The target is the single-stranded DNA-binding protein of Bacillus phage PZA: MENTNIVKATFDTETLEGQIKIFNAQTGGGQSFKNLPDGTIIEATAIAQYKQVSDTYGDAKEETVTTIFAADGSLYSAISKTVAEAASDLIDLVTRHKLETFKVKVVQGTSSKGNVFFSLQLSL

The starting binder is an antibody Fv: VH: QVQLQESGAGLVKPSETLSLTCGVAGGSISGYYWSWIRQPPGKGLEWIGEIDHSGSTNYNPSLKSRVTISVDTSKSQFSLKLSSVTAADTAVYYCARKPKNPYKLLPFGYWGQGTLVTVSS VL: DIQMTQSPSILSASVGDRVTITCRASQSIHDELAWYQQKPGKAPTLVIYDASYLLSGVPSRFSGTESGTEFTLTISSLQPDDFATYYCQQYDSIQPTFGQGTKLEIK

The predicted pose of the binder on its target:
Amino acid sequence: MENTNIVKATFDTETLEGQIKIFNAQTGGGQSFKNLPDGTIIEATAIAQYKQVSDTYGDAKEETVTTIFAADGSLYSAISKTVAEAASDLIDLVTRHKLETFKVKVVQGTSSKGNVFFSLQLSL
Amino acid sequence: QVQLQESGAGLVKPSETLSLTCGVAGGSISGYYWSWIRQPPGKGLEWIGEIDHSGSTNYNPSLKSRVTISVDTSKSQFSLKLSSVTAADTAVYYCARKPKNPYKLLPFGYWGQGTLVTVSS
Amino acid sequence: DIQMTQSPSILSASVGDRVTITCRASQSIHDELAWYQQKPGKAPTLVIYDASYLLSGVPSRFSGTESGTEFTLTISSLQPDDFATYYCQQYDSIQPTFGQGTKLEIK
Repeated sequence: MENTNIVKATFDTETLEGQIKIFNAQTGGGQSFKNLPDGTIIEATAIAQYKQVSDTYGDAKEETVTTIFAADGSLYSAISKTVAEAASDLIDLVTRHKLETFKVKVVQGTSSKGNVFFSLQLSL
Repeated sequence: QVQLQESGAGLVKPSETLSLTCGVAGGSISGYYWSWIRQPPGKGLEWIGEIDHSGSTNYNPSLKSRVTISVDTSKSQFSLKLSSVTAADTAVYYCARKPKNPYKLLPFGYWGQGTLVTVSS
Repeated sequence: DIQMTQSPSILSASVGDRVTITCRASQSIHDELAWYQQKPGKAPTLVIYDASYLLSGVPSRFSGTESGTEFTLTISSLQPDDFATYYCQQYDSIQPTFGQGTKLEIK
């Protein structure tokens, strides 16, 4: 991966700890949360959004990755627009209220076109 | 320009082991899953399994008891062994490449030309 | 496993026609669907992935759409080179599965 293209994070990305979190997320440490049941609660310590470029079939493609950093050390990632929009809002809320730990609920929904999508909610 | 080419015996007797090799040219082995996919004549496609450069495998559950896929990174080759074959295993066998992505699975961008294997006495 | 049901099995059409081929998944696969073109005696070639993303070098007359578990490949103005068999493939699970194919024949 080239330079980090961090969009948003709930932590200081300029510290060594913050840089390690992003490095580990970018090097494939995460699992997709599309296989989590609807309503799954993740005990999280951080969320980050960053850009990643992949050359998947001879085409460069830039994607925004959302990664949830769980308290147990697990990483959960997604590249969907719906998750990215929800995550942006959650990052703002977590940062504004200075939450060190928080619960993220994985929500599975159906679009008006009938497509299944994933989104995130903050749970108390 | 990655190129994949299947090789091996085109005729196998029932109950014996089908053995094929895929040679990989023009690209790195790492960063990909290397797959075997078959197509009975006039029929559709069936995924057999895959292997990465570290030797980690995933197999089609319906074939798992009969399938072994291996990799030789020094030769840029991977292989298929399918044991206890019957006429139902007659097919064109393809090797194919699937990119790794930590966030999702991906389809097959590069395929070999295919080789017909006939199971007949 | 996730079953992919493709329709029609055979489609007869003329050059210049707009054609559609449909693939239905037995469960949600999100947008994780590919379309392949296969000509006789040749390996399949990837045309579309992520339901609607057209690979570089594929003509713009090809398009893909999705609605729920139903996916459609459309060729807006059929050309001689487009007569082939088309397969859909899901990759939502580790075990990929394919539709049974649609043979697109010249009328």

The site is built largely from target loops, around Gly28 to Lys34 and Thr56 to Ala60. Strands contribute Lys61, Glu63 and Val116, while Ile79 and Ser80 lead into a helix at Lys81 and Thr82. The starting antibody has no reliably predicted position on the target.

Binder residues are marked heavy or light, and all others are the target's. Numbering runs sequentially along each chain. Every structure and change in binding here is computed, not measured.

## Trial 1: heavy Pro102

The heavy P102K variant probably binds far more strongly than the start. The antibody now adopts a defined pose, with this CDR-H3 lysine hydrogen bonding to the backbone of Ala25 and Gly28. Lysine offers reach and donors that proline lacks, though freeing the loop backbone may also help. This becomes the current lead.

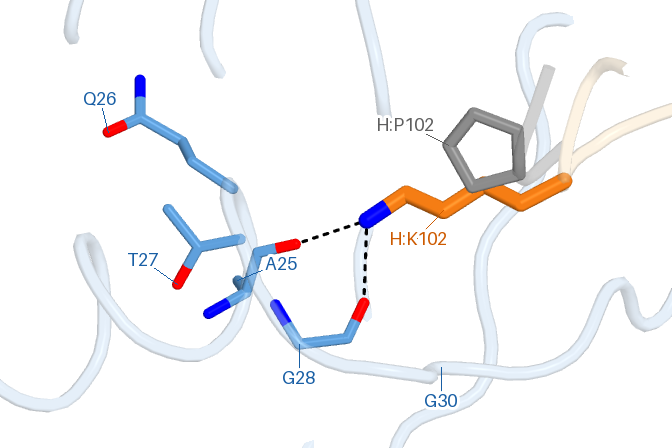
Heavy P102K near Ala25 and Gly28, with the old side chain gray, the new one orange and target residues blue. Throughout, dashed lines are the polar contacts of just the one model drawn; some don't hold up in repeat predictions, and the text doesn't count them.

## Trial 2: heavy Leu106 and light Asp92

The interaction made by heavy L106Y + light D92L is predicted to lose strength against the current lead. The tyrosine lies against Thr56 and Tyr57, which leucine only grazes, and hydrogen bonds to Glu63. Light Leu92, however, gives up a salt bridge to Lys34, a loss that may outweigh the added packing.

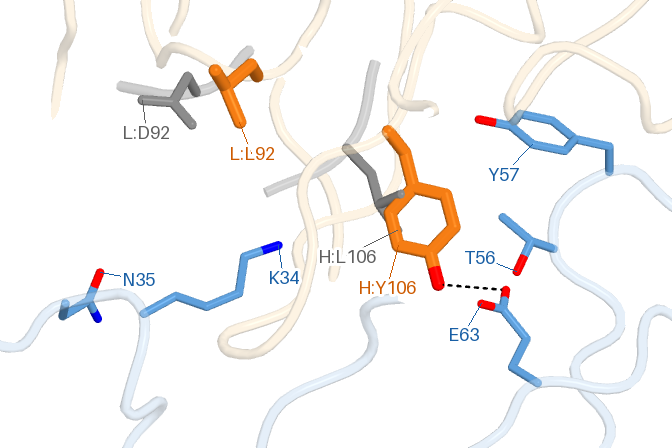
Heavy L106Y + light D92L with Lys34, Thr56, Tyr57 and Glu63.

## Trial 3: heavy Lys104

Introduced into this binder, heavy K104R impairs predicted binding. Arginine gains a salt bridge to Glu63 but loses lysine's packing against Ile79, and it remains near the like-charged Lys61. Here that appears to be a poor exchange.

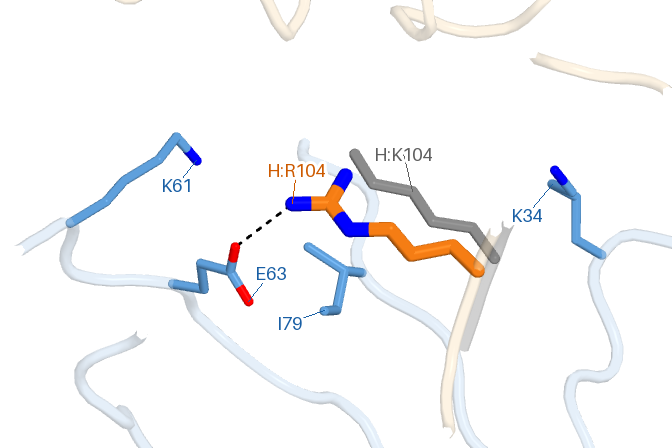
Heavy K104R among Lys61, Glu63 and Ile79.

## Trial 4: heavy Pro107

If the binder takes on heavy P107L, its engagement will likely be severely impaired. The proline rests against Tyr57 and hydrogen bonds to it through the backbone; with leucine, the antibody cannot be placed reliably. The ring may hold CDR-H3 in the shape that fits Tyr57.

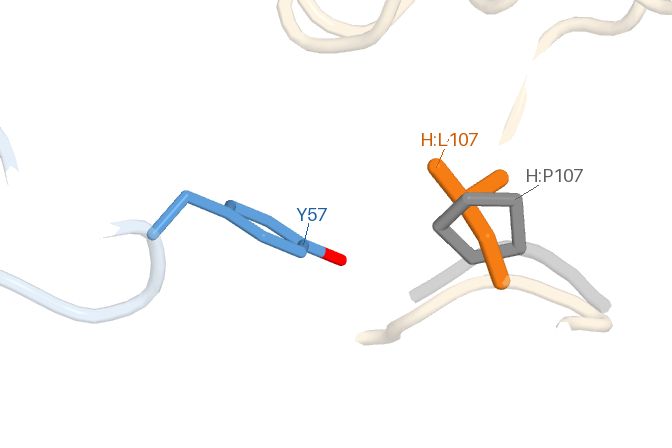
Heavy P107L beside Tyr57, with the old binder overlaid on the new pose.

## Trial 5: light His30 and Tyr53

The light H30R + Y53N variant probably binds much less strongly. In the current lead, light His30 contacts Lys34 and Phe118 and hydrogen bonds to Gln108, while light Tyr53 lies against Lys61. The pose now becomes uncertain. Arginine may be repelled by Lys34, and asparagine offers little packing surface, but their effects are not separated.

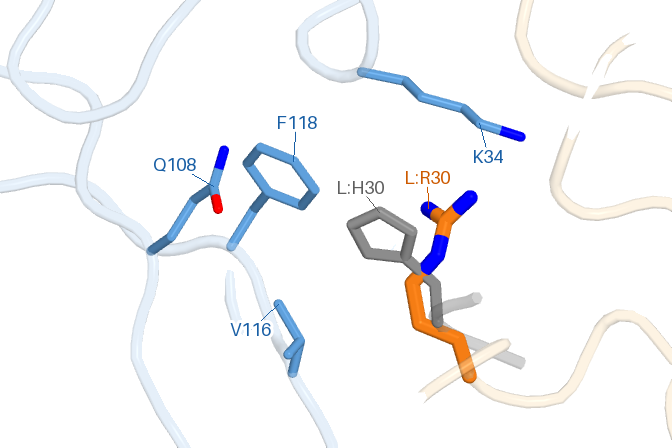
Light H30R with Lys34, Gln108 and Phe118.

## Trial 6: heavy Lys102 and light Glu32

The modelled interaction loses strength with heavy K102P + light E32D, and no dependable pose remains. Restoring proline removes the amine that reaches the target backbone, while aspartate shortens the side chain that touches and salt bridges to Lys34. Either could be responsible.

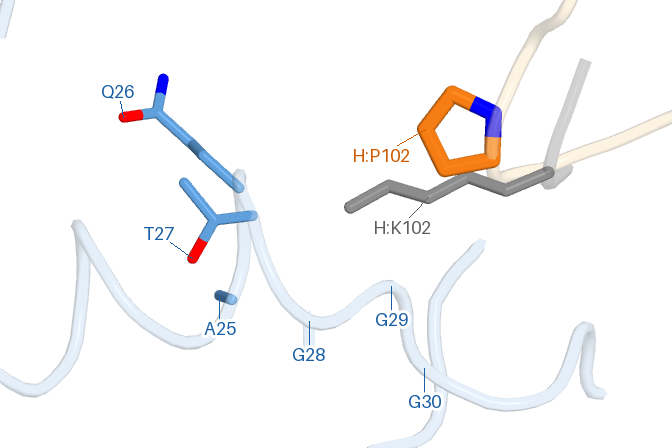
Heavy K102P beside the stretch from Ala25 to Gly30.

## Trial 7: heavy Tyr110 and light Tyr49

Introducing heavy Y110M + light Y49F is expected to impair binding. Methionine loses a marginal contact with Tyr57. The framework phenylalanine still meets Tyr57 but no longer Lys61, suggesting a use for the light Tyr49 hydroxyl, although contacts also rearrange elsewhere.

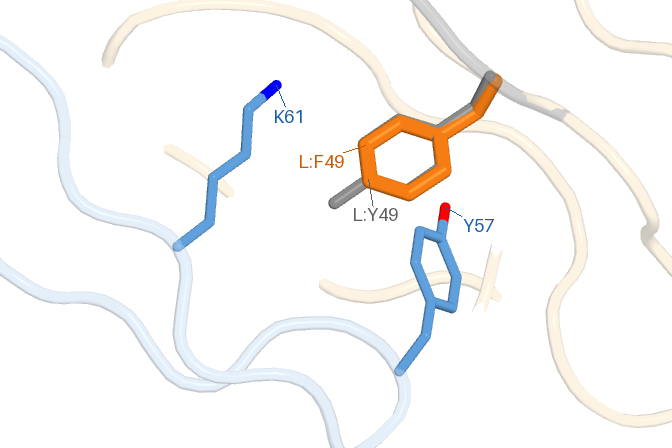
Light Y49F with Tyr57 and Lys61.

## Trial 8: heavy Arg97 and Pro107

With heavy R97L + P107E, engagement will likely be greatly impaired, and the complex loses its defined arrangement. Heavy Arg97 only brushes Thr56, so losing the proline against Tyr57 is the likelier cause, given trial 4. A structural role for the arginine remains possible.

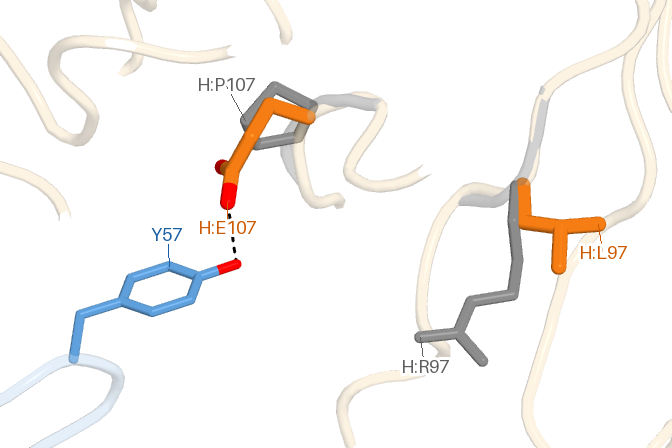
Heavy R97L + P107E with Tyr57, the old binder overlaid on the new pose.

## Trial 9: heavy Leu106

The heavy L106Y variant probably binds about as strongly as the current lead, and is not kept. Fuller packing against Thr56 and Tyr57 comes with reshuffled contacts at heavy Lys102 and Tyr103, for no net gain. This points to light D92L as the liability in trial 2.

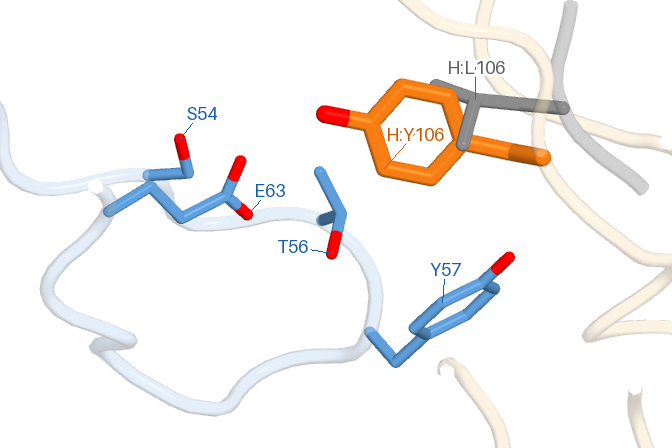
Heavy L106Y near Thr56, Tyr57 and Glu63.

## Trial 10: light Tyr53

The interaction made by light Y53Q is predicted to lose a great deal of strength, leaving no trustworthy pose. The tyrosine ring presumably gives the Lys61 side chain a broad surface that a flexible amide cannot supply.

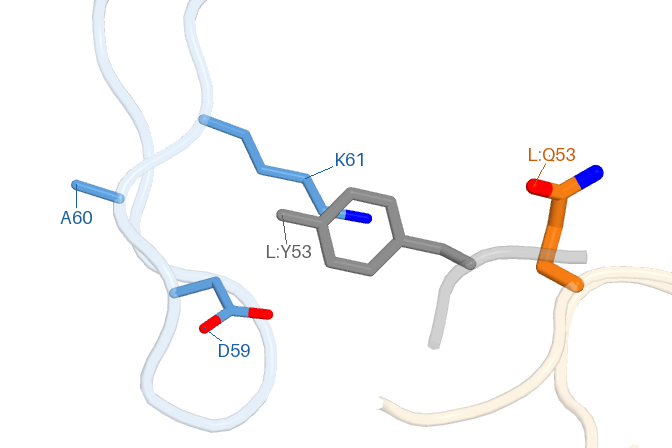
Light Y53Q beside Asp59, Ala60 and Lys61.

## Trial 11: light Leu54

Light L54I has essentially no effect on predicted binding, and is not carried forward. Both isomers merely skim Asp59, as befits a peripheral position, and the contacts gained in CDR-H3 bring no evident benefit.

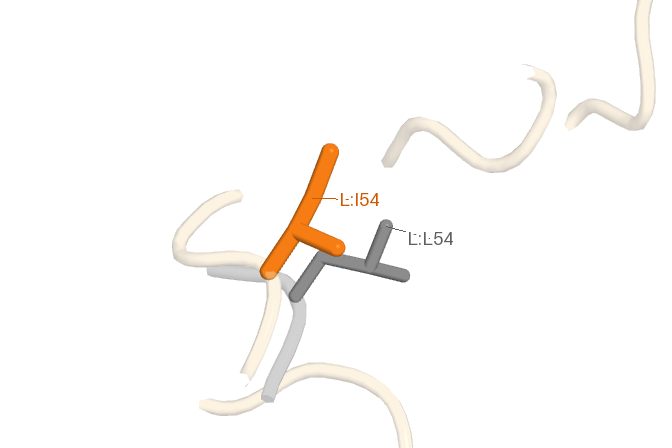
Light L54I, with no target residue near enough to draw.

## Trial 12: heavy Lys102 and light Tyr53

If the binder takes on heavy K102Y + light Y53W, engagement will likely be impaired. The tyrosine lies along Gly28 to Gly30, swapping lysine's backbone hydrogen bonds for bonding to Gly30. Tryptophan keeps the Lys61 contact and hydrogen bonds to Asp59. These local contacts do not explain the decline, though packing is lost elsewhere on Ile79, Val116 and Phe118.

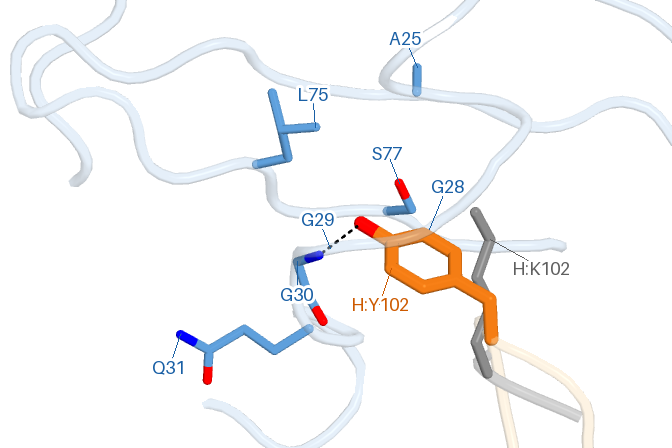
Heavy K102Y near Ala25, Gly28, Gly29 and Gly30.

## Trial 13: heavy Leu106

The heavy L106Q variant probably binds far less strongly, and its placement becomes uncertain. Leucine's faint contacts with Thr56 and Tyr57 hardly account for this. Since tyrosine is tolerated, the position may need hydrophobic bulk, perhaps to support the loop.

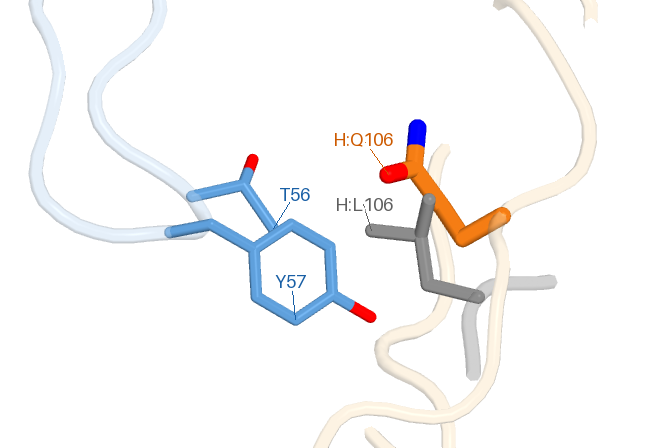
Heavy L106Q beside Thr56 and Tyr57.

## Trial 14: light His30

The computed interaction loses strength with light H30Y. Tyrosine retains contact with Lys34 and Phe118 and reaches Ser80, but drops the hydrogen bond to Gln108. Light Glu32 also stops packing against Lys34, so the larger ring may disturb its neighbours.

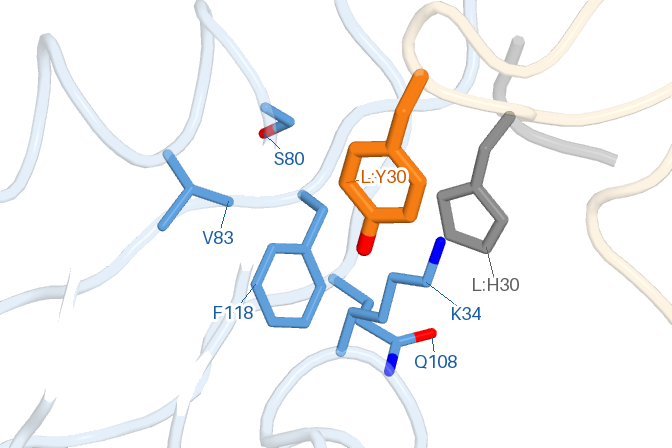
Light H30Y among Lys34, Ser80, Gln108 and Phe118.

## Trial 15: heavy Leu106 and light His30

Introduced together, heavy L106Y + light H30D improve predicted binding, and both enter the current lead. The tyrosine again covers Thr56 and Tyr57. Aspartate leaves histidine's partners and hydrogen bonds to Ser80, Thr82 and the backbone of Lys81 and Thr82. This resembles helix capping, in which a carboxylate accepts bonds from exposed amides at the start of a helix. Heavy L106Y alone is neutral, so the aspartate probably drives the gain.

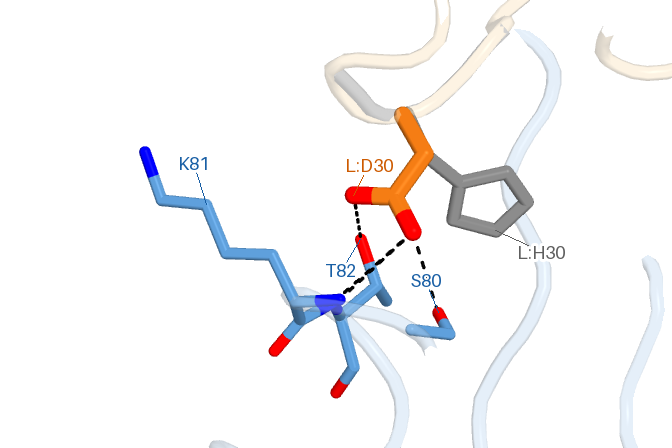
Light H30D with Ser80, Lys81 and Thr82, the old binder overlaid on the new pose.

## Trial 16: heavy Lys104

If the binder now takes on heavy K104R, engagement will likely be slightly enhanced, and the replacement is kept. In this background lysine already salt bridges to Glu63 and touches Ile79, and arginine preserves both. Retaining Ile79 may explain the contrast with trial 3, though the contacts show no clear source for the small gain.

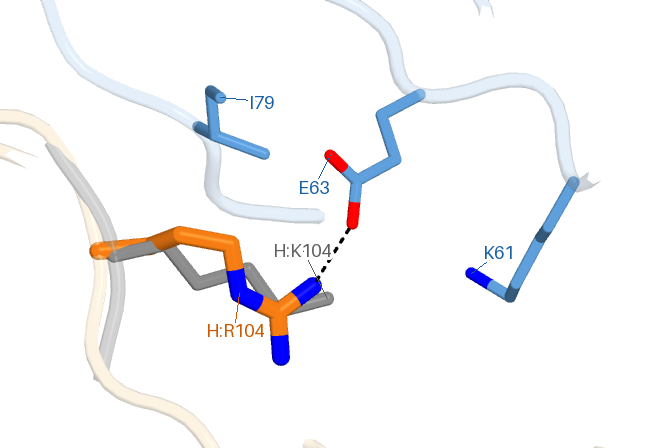
Heavy K104R with Lys61, Glu63 and Ile79.

## Trial 17: light Asp30

The light D30H variant probably binds much less strongly. Histidine returns to Phe118, abandoning the hydrogen bonds at the helix start, and heavy Tyr103 loses its hold on Ala78 and Ile79. This single reversion supports the aspartate's importance.

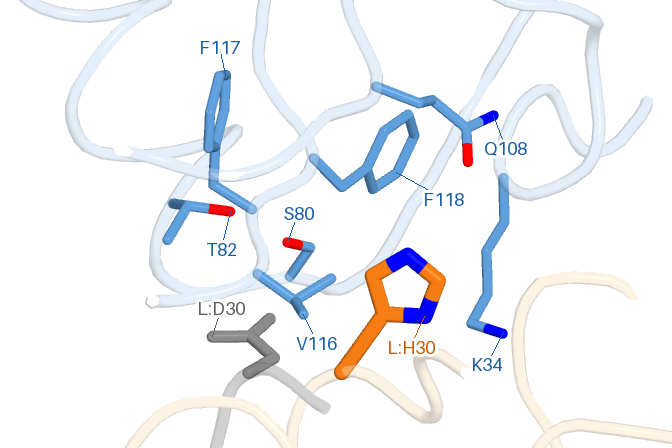
Light D30H with Ser80, Thr82 and Phe118.

## Trial 18: light Ser28

The interaction made by light S28Y is expected to keep roughly the strength of the current lead, which stays unchanged. Where serine scarcely reaches Val116, tyrosine pairs with its backbone and both touches and hydrogen bonds to Asn115. Light Asp30 loses its bond to the Lys81 backbone, possibly offsetting those additions.

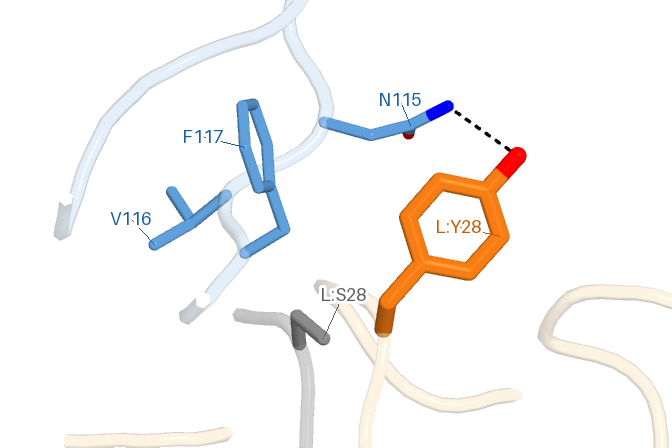
Light S28Y beside Asn115, Val116 and Phe117.

## Trial 19: heavy Pro107 and Tyr110

Introducing heavy P107I + Y110F greatly impairs predicted binding. Isoleucine still touches Tyr57 but lacks the backbone hydrogen bond, and phenylalanine makes no lasting contact where tyrosine skims Thr56 to Gly58. The pose shifts, and heavy Pro99 leaves Thr56 and Tyr57. As before, losing the proline is the likelier cause.

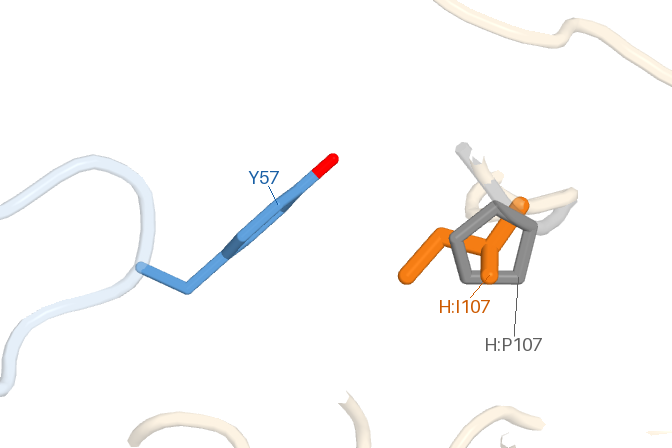
Heavy P107I beside Tyr57, with the old binder overlaid on the new pose.

## What the target wants

The best design carries heavy P102K + K104R + L106Y and light H30D: VH: QVQLQESGAGLVKPSETLSLTCGVAGGSISGYYWSWIRQPPGKGLEWIGEIDHSGSTNYNPSLKSRVTISVDTSKSQFSLKLSSVTAADTAVYYCARKPKNKYRLYPFGYWGQGTLVTVSS VL: DIQMTQSPSILSASVGDRVTITCRASQSIDDELAWYQQKPGKAPTLVIYDASYLLSGVPSRFSGTESGTEFTLTISSLQPDDFATYYCQQYDSIQPTFGQGTKLEIK

It is predicted to bind far better than the start, with moderate confidence in the modelled interface.

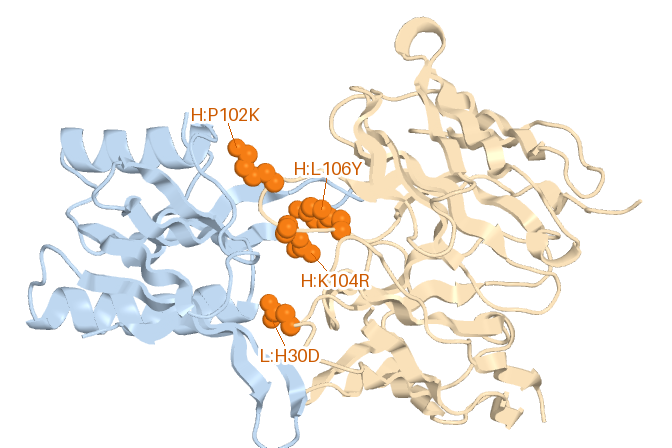
The final complex, with the target pale blue, the binder pale orange and side chains that differ from the start as orange spheres.

The predictions favor side chains that satisfy exposed target backbone: a long donor, heavy Lys102, at the glycine-rich loop, and a short carboxylate, light Asp30, at the helix start. They also favor enclosing Tyr57 with heavy Pro99, Tyr106 and Pro107 and light Leu46 and Tyr49, while heavy Tyr103 lies along Ser77 to Ile79.

In the model, acids meet the target's lysines: light Glu32 and Asp92 at Lys34, light Glu66 at Lys81, and light Asp50 at Lys61, which also rests against light Tyr53. Heavy position 104 supplies a positive charge for Glu63, with arginine slightly preferred only in the later background.

The predictions argue against replacing heavy Pro107, putting an amide at heavy 106 or light 53, removing the charge at light 92, or placing a ring at light 30. Extra contacts at the rim do not by themselves improve predicted binding.